# Fitting a minibinder to tyrosines, a proline and a basic helix

How does a small protein grip a surface that is partly greasy and partly charged? This site, on a polymerase nucleotidyl transferase domain-containing protein from Bacillota, sets tyrosines, a proline and an isoleucine beside charged side chains and exposed backbone. A binder has to cover the nonpolar parts without leaving polar groups cut off from both water and partners.

The target sequence: MPGQNHQISELESIMHRNNLFKKFKLSKLGVFGSTARGEVSNDIDILIEDNVDYRSLSVFRDELQKLTNIHIDIVIEKYANPIVLHRAKKEIIYVTEH

The starting minibinder, 94 residues long: MRYRIEARDLYRMIRIINSAMIRLLDEGLEGSPEVEEYFRLFRRASDLLVRLIDQGIIDPDAGDPEKGEIIEISEEDYREFERIRAALERLLAQ

Here is the predicted structure of the unmutated complex.
Amino acid sequence: MPGQNHQISELESIMHRNNLFKKFKLSKLGVFGSTARGEVSNDIDILIEDNVDYRSLSVFRDELQKLTNIHIDIVIEKYANPIVLHRAKKEIIYVTEH
Amino acid sequence: MRYRIEARDLYRMIRIINSAMIRLLDEGLEGSPEVEEYFRLFRRASDLLVRLIDQGIIDPDAGDPEKGEIIEISEEDYREFERIRAALERLLAQ
Repeated sequence: MPGQNHQISELESIMHRNNLFKKFKLSKLGVFGSTARGEVSNDIDILIEDNVDYRSLSVFRDELQKLTNIHIDIVIEKYANPIVLHRAKKEIIYVTEH
Repeated sequence: MRYRIEARDLYRMIRIINSAMIRLLDEGLEGSPEVEEYFRLFRRASDLLVRLIDQGIIDPDAGDPEKGEIIEISEEDYREFERIRAALERLLAQ
């Protein structure tokens, strides 16, 4: 049963309302894992494909955790284990700036 | 000629390289020569893994990467595996 479209929609709303795409120079978020599969989840797994420095992404994660009150796990594409990346890409749902 | 390795040894090597690199990034050393060396080694190990997946030797959808699966690889891939291991040992001995 699809039960998590609201969670991704809420994430998208939070990103736009707080102008986080522009603030952190992000074009999109790749949501994967249980949230992308529509399962009830206490974590949101996000793949970052944009080339943003590690320190900026750490601040972004902390801010997003505060705004969502949900644990955020960031996977940076260029540092990602190939098996993790392969599996994530099969289920990924993108939240975009536009 | 075919050589035998445990697939988990390649996975462990990638994990060790990644952990070392992330530790250095957490210390504020992004862009340092040391992070760059680990990143290049990470790319070599990842390229080897991708090559073995593309050849059908490793199934990326198999459940447990820590299972002690024995795989048979080419001499060329075995030599690359051993070169990566040696390079990692040198980096970690710093």

Every structure and outcome here is computed, and none is measured.

In the starting model, the binder's first two helices lie against target Y54 and the stretch from Y79 to I83. One binder loop passes target D53, and another meets target H86, R87 and K90. Each candidate is made from the best design so far, called the reference, and compared with it.

## 1. What does P60Q do in the loop after helix 2?

It ranks far lower than the starting design. Binder P60 rests against target H86, while its backbone hydrogen bonds to target R87. With glutamine there is no reliably predicted complex. Proline restricts the backbone, so its loss may loosen the loop as well as remove a compact packing surface.

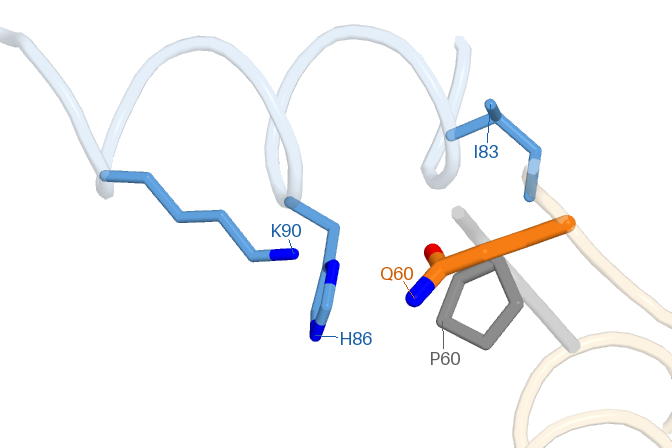
P60Q, with the old side chain in gray, the new one in orange, and target I83, H86 and K90 in blue. Here and below, any dashes link polar atoms that lie close in one sampled model; some don't hold up in repeat predictions, and the text doesn't count them.

## 2. How does helix 1 respond to L25V?

This candidate also ranks far lower, leaving the starting design as the reference. Binder L25 touches target Y54 and Y79, but the valine version cannot be placed with confidence. Valine is shorter and less comfortable in a helix, and either property could contribute.

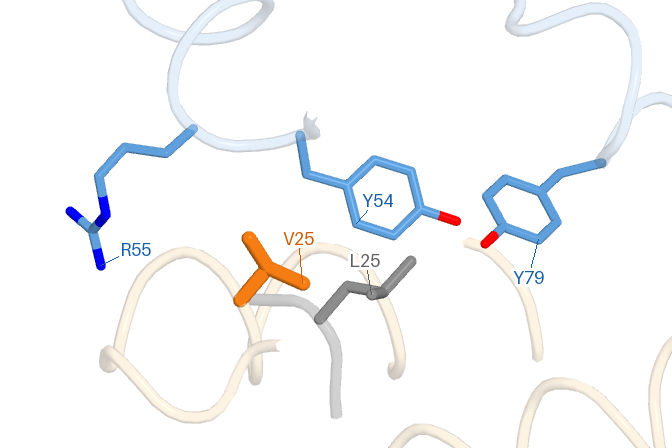
L25V beside target Y54, R55 and Y79.

## 3. What comes of lengthening an acid with D26E?

The design ranks far higher and becomes the reference. On helix 1, binder D26 both touches and hydrogen bonds to target Y54, whereas E26 keeps only the packing. The extra methylene may let the side chain lie against the ring with its charge out in water, though the contacts alone do not explain so large a gain.

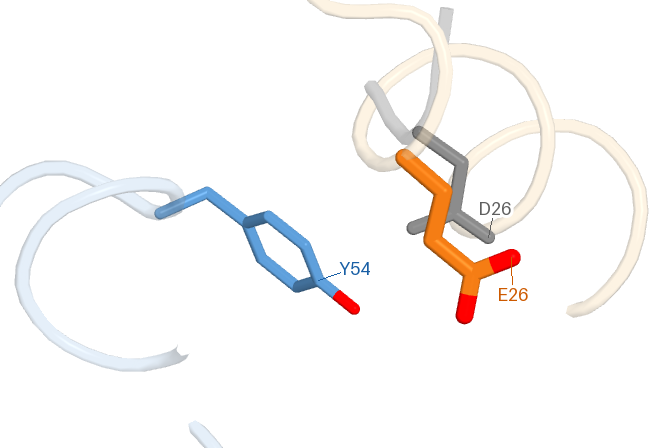
D26E next to target Y54.

## 4. And the same exchange in a loop, D61E?

The ranking hardly moves, so D61 stays. Either acid hydrogen bonds to target H86 and forms a salt bridge with target K90, suggesting that these partners accommodate both lengths. The backbone of binder G63 loses its hydrogen bond to target R87 at no evident net cost.

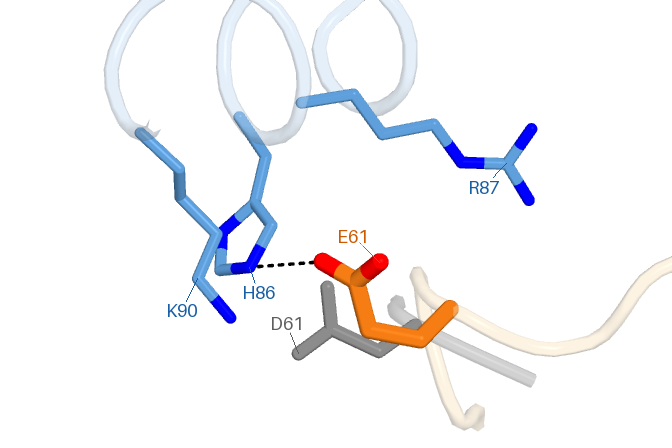
D61E with target H86, R87 and K90.

## 5. How does F42Y/S46F fare on helix 2?

It ranks far lower. In the reference, binder F42 sits against target Y79 and A80, and binder S46 against target P82. The mutant has no dependable pose. An added hydroxyl and a new ring could crowd this closely packed face, but their effects cannot be separated.

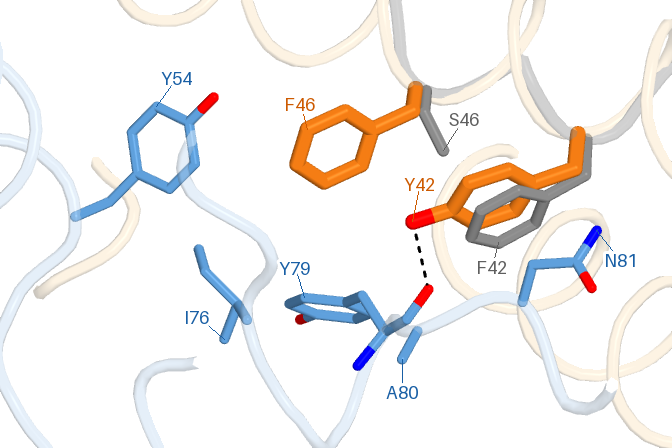
F42Y/S46F, with the old binder laid onto the new pose, near target Y54, I76, Y79, A80 and N81.

## 6. Where does N18Q/G63A land?

It ranks higher, and both mutations join D26E in the reference. On helix 1, Q18 preserves the hydrogen bond that N18 makes to the backbone of target Y79. In the loop, A63 preserves the backbone hydrogen bond from G63 to target R87.

Glutamine may reach more comfortably, and alanine may steady the loop, but neither is tested alone. Binder E30 also gains a hydrogen bond to target Y79, although that bond appears with D61E too, without an improvement.

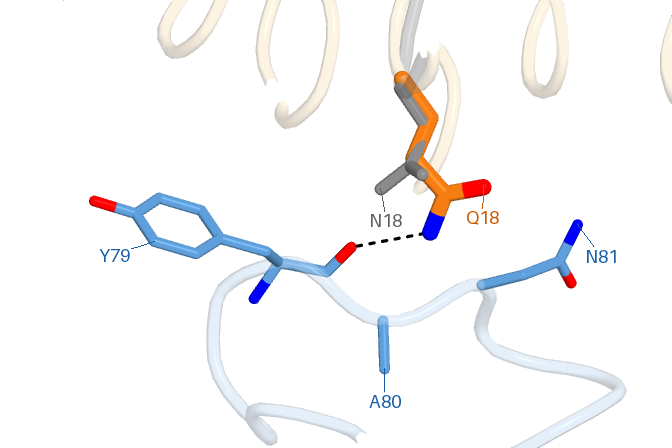
N18Q alongside target Y79, A80 and N81.

## 7. What follows from reversing charges with R15E/E89R?

The candidate ranks about level with the reference and is not kept. Neither original residue has a stable target contact. Afterward, E15 on helix 1 only grazes target N81, and R89 on helix 3 still has no partner, so these charges probably matter little to the interface.

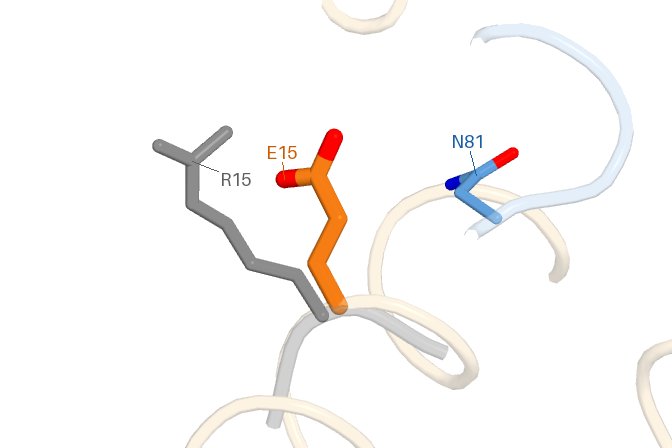
R15E near target N81.

## 8. What happens when E26F swaps an acid for a ring?

The design ranks far lower. Binder F26 retains the contact with target Y54 and extends to target S58, R61 and I76, while binder I14 and I22 pick up target N81 and Y79, respectively.

However, binder E30 leaves target D53 and loses its hydrogen bond to the backbone of target Y54. The ring may displace this loop, at a cost that neither the wider contact nor the separation of like charges repays.

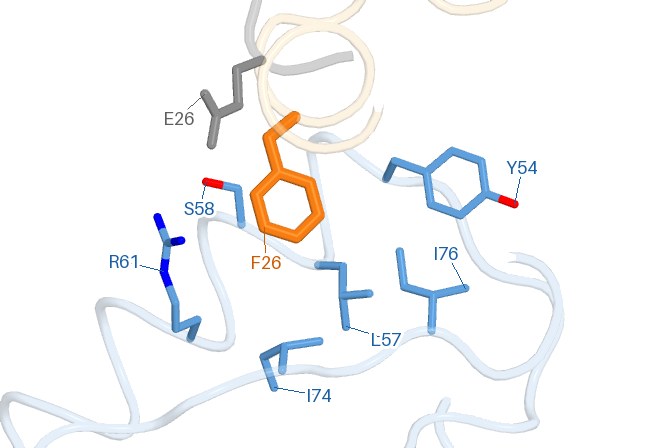
E26F among target Y54, L57, S58, R61, I74 and I76.

## 9. How does the polar substitution L25Q compare?

It ranks far lower. Binder Q25 still lies against target Y54 and Y79, and even hydrogen bonds to the latter. Binder E26 gains a hydrogen bond to target Y54 and binder I14 meets target N81, but binder E30 loses its bond to target Y79. A likely reading is that the new bonds do not repay the cost of taking an amide out of water into a space suited to leucine.

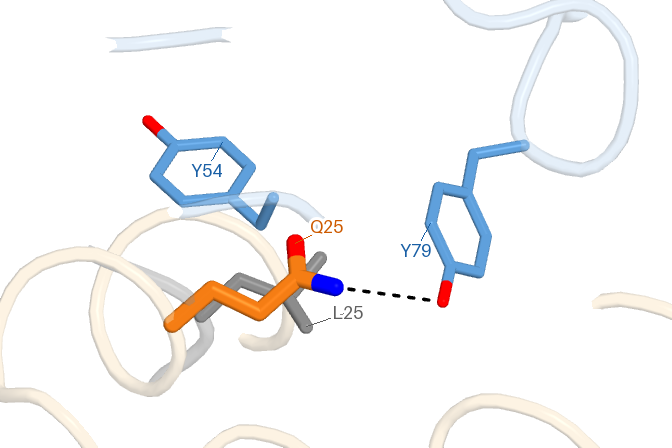
L25Q with target Y54 and Y79.

## 10. What does Q18V/L25W do to the ranking?

It sends it far lower. Binder V18 has no amide to bond with the backbone of target Y79 and merely brushes that residue. Binder W25 still touches both target tyrosines, and the surrounding contacts shift as they do with L25Q, including the loss of binder E30's bond to target Y79. The missing amide, the bulky indole or both could be responsible.

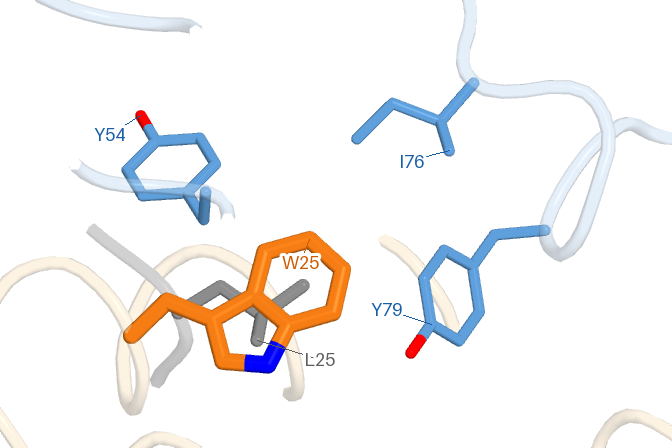
L25W beside target Y54, I76 and Y79.

## 11. Does R43Q on helix 2 make a difference?

The rank is essentially unchanged, and the reference stands. Neither arginine nor glutamine holds a steady contact with the target, which fits the indifference to charge here.

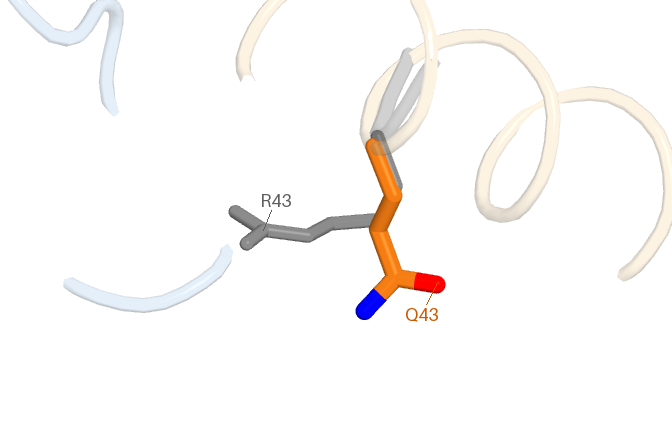
R43Q, with no target residue close enough to draw.

## 12. What is the effect of pairing L25P/F42Y?

The pair ranks far lower. Binder L25 and F42 normally both press on target Y79, and without them the prediction finds no trustworthy arrangement. Proline lacks the backbone NH that a helix needs and may distort helix 1. F42Y is again part of a large drop, but it is never tested alone, so its share is unknown.

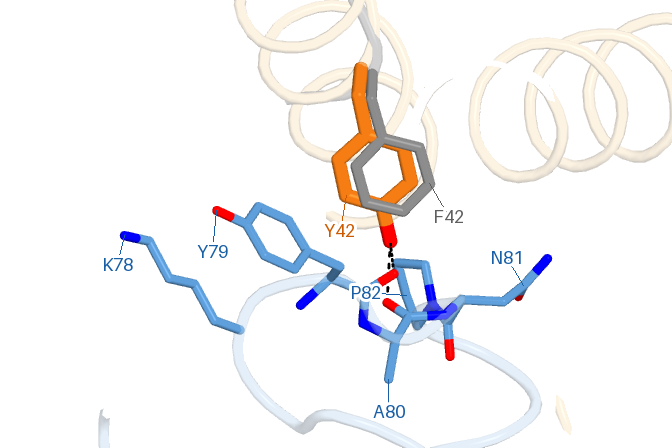
F42Y near the target stretch from K78 to P82.

## 13. How does L49I/V50L work out on helix 2?

It ranks about the same and is not carried forward. Binder I49 covers target P82 and I83 just as leucine does, and L50 takes over valine's contact with target P82. Binder I14, D61 and A63 add packing against target P82, K90 and I83, respectively, without lifting the rank. This patch seems to accept more than one aliphatic shape.

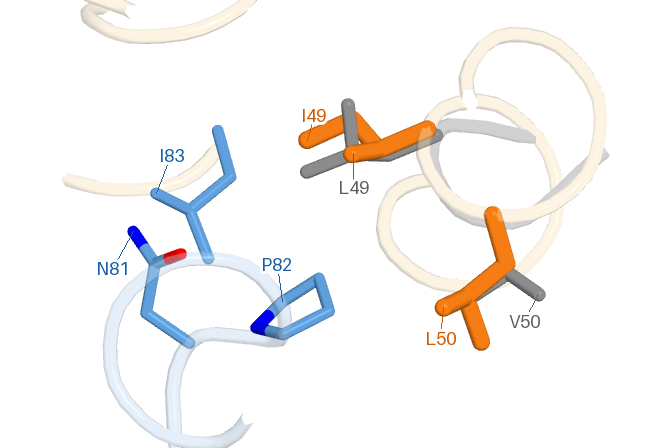
L49I/V50L with target N81, P82 and I83.

## 14. What changes with M21A on helix 1?

The candidate ranks lower. Binder M21 lies against target Y79, which alanine no longer steadily reaches, and binder E30 also loses its hydrogen bond to that tyrosine. Methionine's long, flexible side chain probably helps enclose the ring and hold it in position.

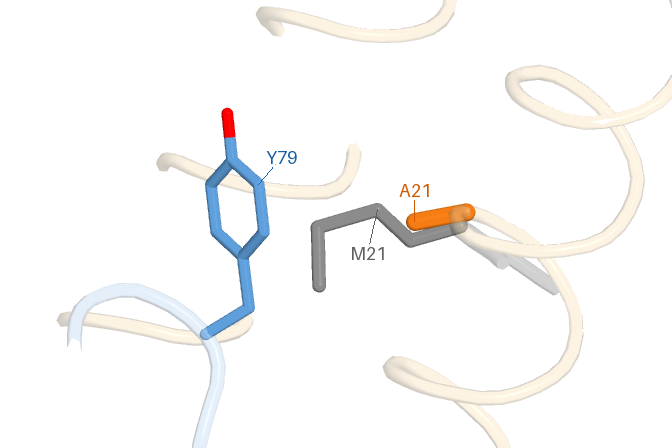
M21A next to target Y79.

## 15. Where does R40S leave the design?

It ranks roughly where the reference does, so R40 remains. This helix 2 position has no lasting target contact with either side chain, so shortening it appears to take nothing from the interface.

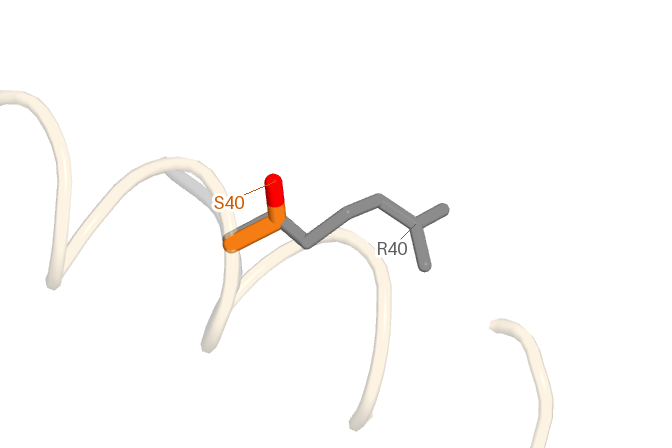
R40S, with no target residue within drawing range.

## 16. How do the smaller side chains of L25V/F42L perform?

They rank far lower. Binder V25 keeps target Y54 but loses Y79, while binder L42 keeps target Y79 but loses A80. Binder E30 also stops packing against target Y54. Both replacements are nonpolar, which points to reach and shape as the problem. Since L25V alone is damaging in the starting design, the drop cannot be pinned on F42L.

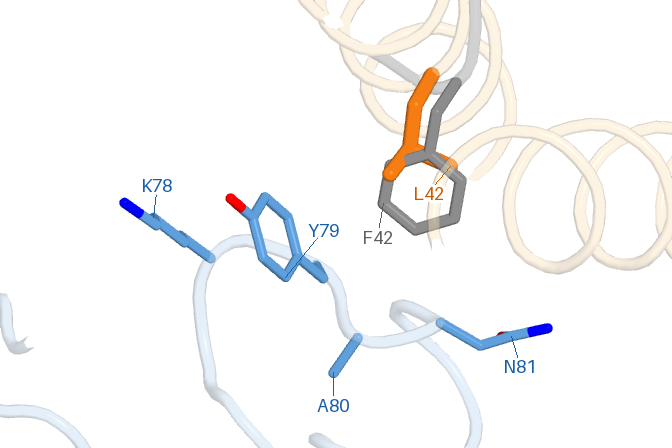
F42L beside target K78, Y79, A80 and N81.

## 17. What results from E30F/L49A?

The design ranks far lower. In the loop after helix 1, F30 removes the like-charge pairing with target D53 and lies against target Y54 and R55. It cannot, however, make glutamate's hydrogen bonds to target Y79 and the Y54 backbone.

Binder A49 loses target I83 and scarcely reaches P82. Binder V50 also leaves target P82, and D61 loses its bond to target H86, although binder I14 and A63 gain contacts on the same patch. With both regions disturbed, either mutation could drive the drop.

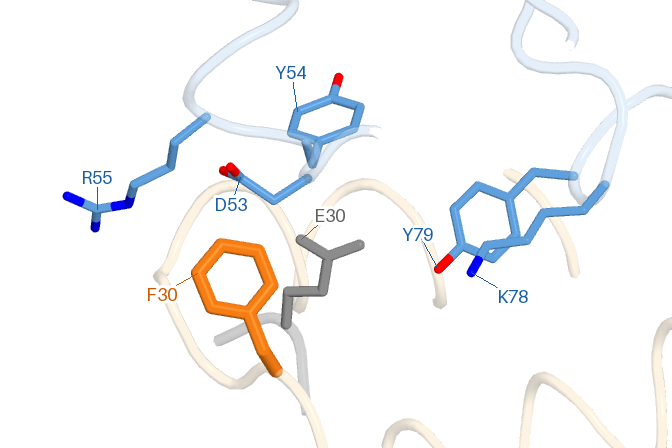
E30F among target D53, Y54, R55, K78 and Y79.

## 18. Does E36M on helix 2 shift the ranking?

Not appreciably, and the reference is retained. Neither glutamate nor methionine engages the target consistently, so the added nonpolar surface presumably has nothing to cover.

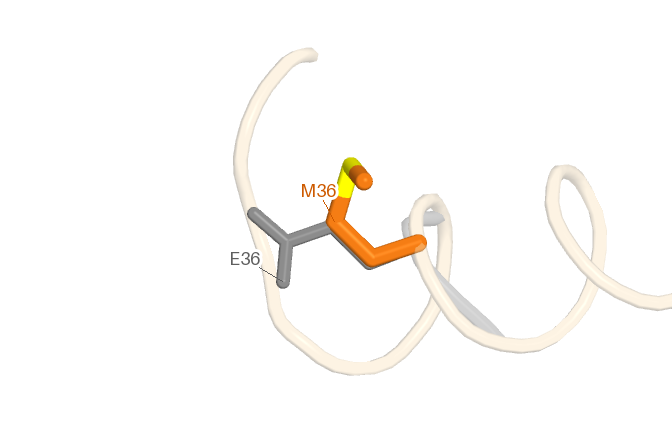
E36M, with no target residue near enough to show.

## The resulting design and what the target asks for

The best design overall carries N18Q/D26E/G63A, ranks far higher than the start and has a confidently predicted interface.

Its sequence: MRYRIEARDLYRMIRIIQSAMIRLLEEGLEGSPEVEEYFRLFRRASDLLVRLIDQGIIDPDAADPEKGEIIEISEEDYREFERIRAALERLLAQ

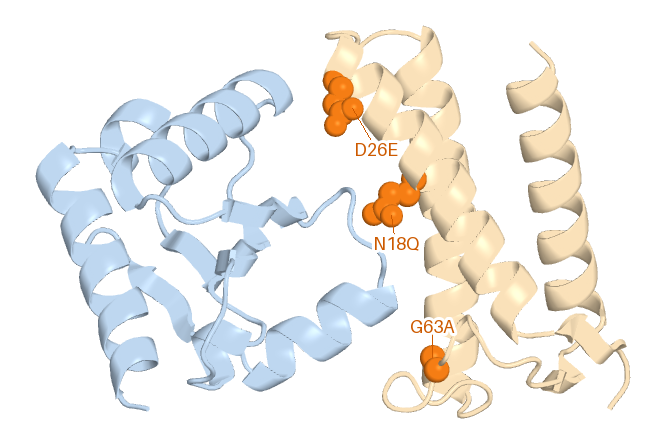
The final complex, with the target in pale blue, the binder in pale orange and the side chains that differ from the start as orange spheres.

The predictions favor a fitted nonpolar surround for target Y79, built from binder M21, L25, F39 and F42. Leucine at 25, which also touches target Y54, is the clearest preference: every candidate that replaces it ranks far lower. Position 21 does better with methionine's reach than with alanine. Phenylalanine is the cautious choice at 42, though it is only ever changed alongside another residue.

Around that core, the models favor polar side chains. An amide at binder 18 bonds to the backbone of target Y79, and glutamate at 26 suits target Y54 better than aspartate or phenylalanine does. Binder E30 bonds to target Y79 and the Y54 backbone despite the nearby charge of target D53.

Along the target helix, P82 and I83 are covered by binder Y11, a small S46 and aliphatic residues at 49 and 50, where some reshaping is tolerated. Target H86, R87 and K90 are met by a loop with proline at 60, either acid at 61 and backbone hydrogen bonds from 60 and 63.

The predictions argue against shrinking the nonpolar core, putting an amide at 25, adding large rings at close contacts or giving up the loop proline, and they show little to gain from the changes at 15, 36, 40, 43 and 89. They favor modest adjustments that preserve both the packing and the backbone hydrogen bonds.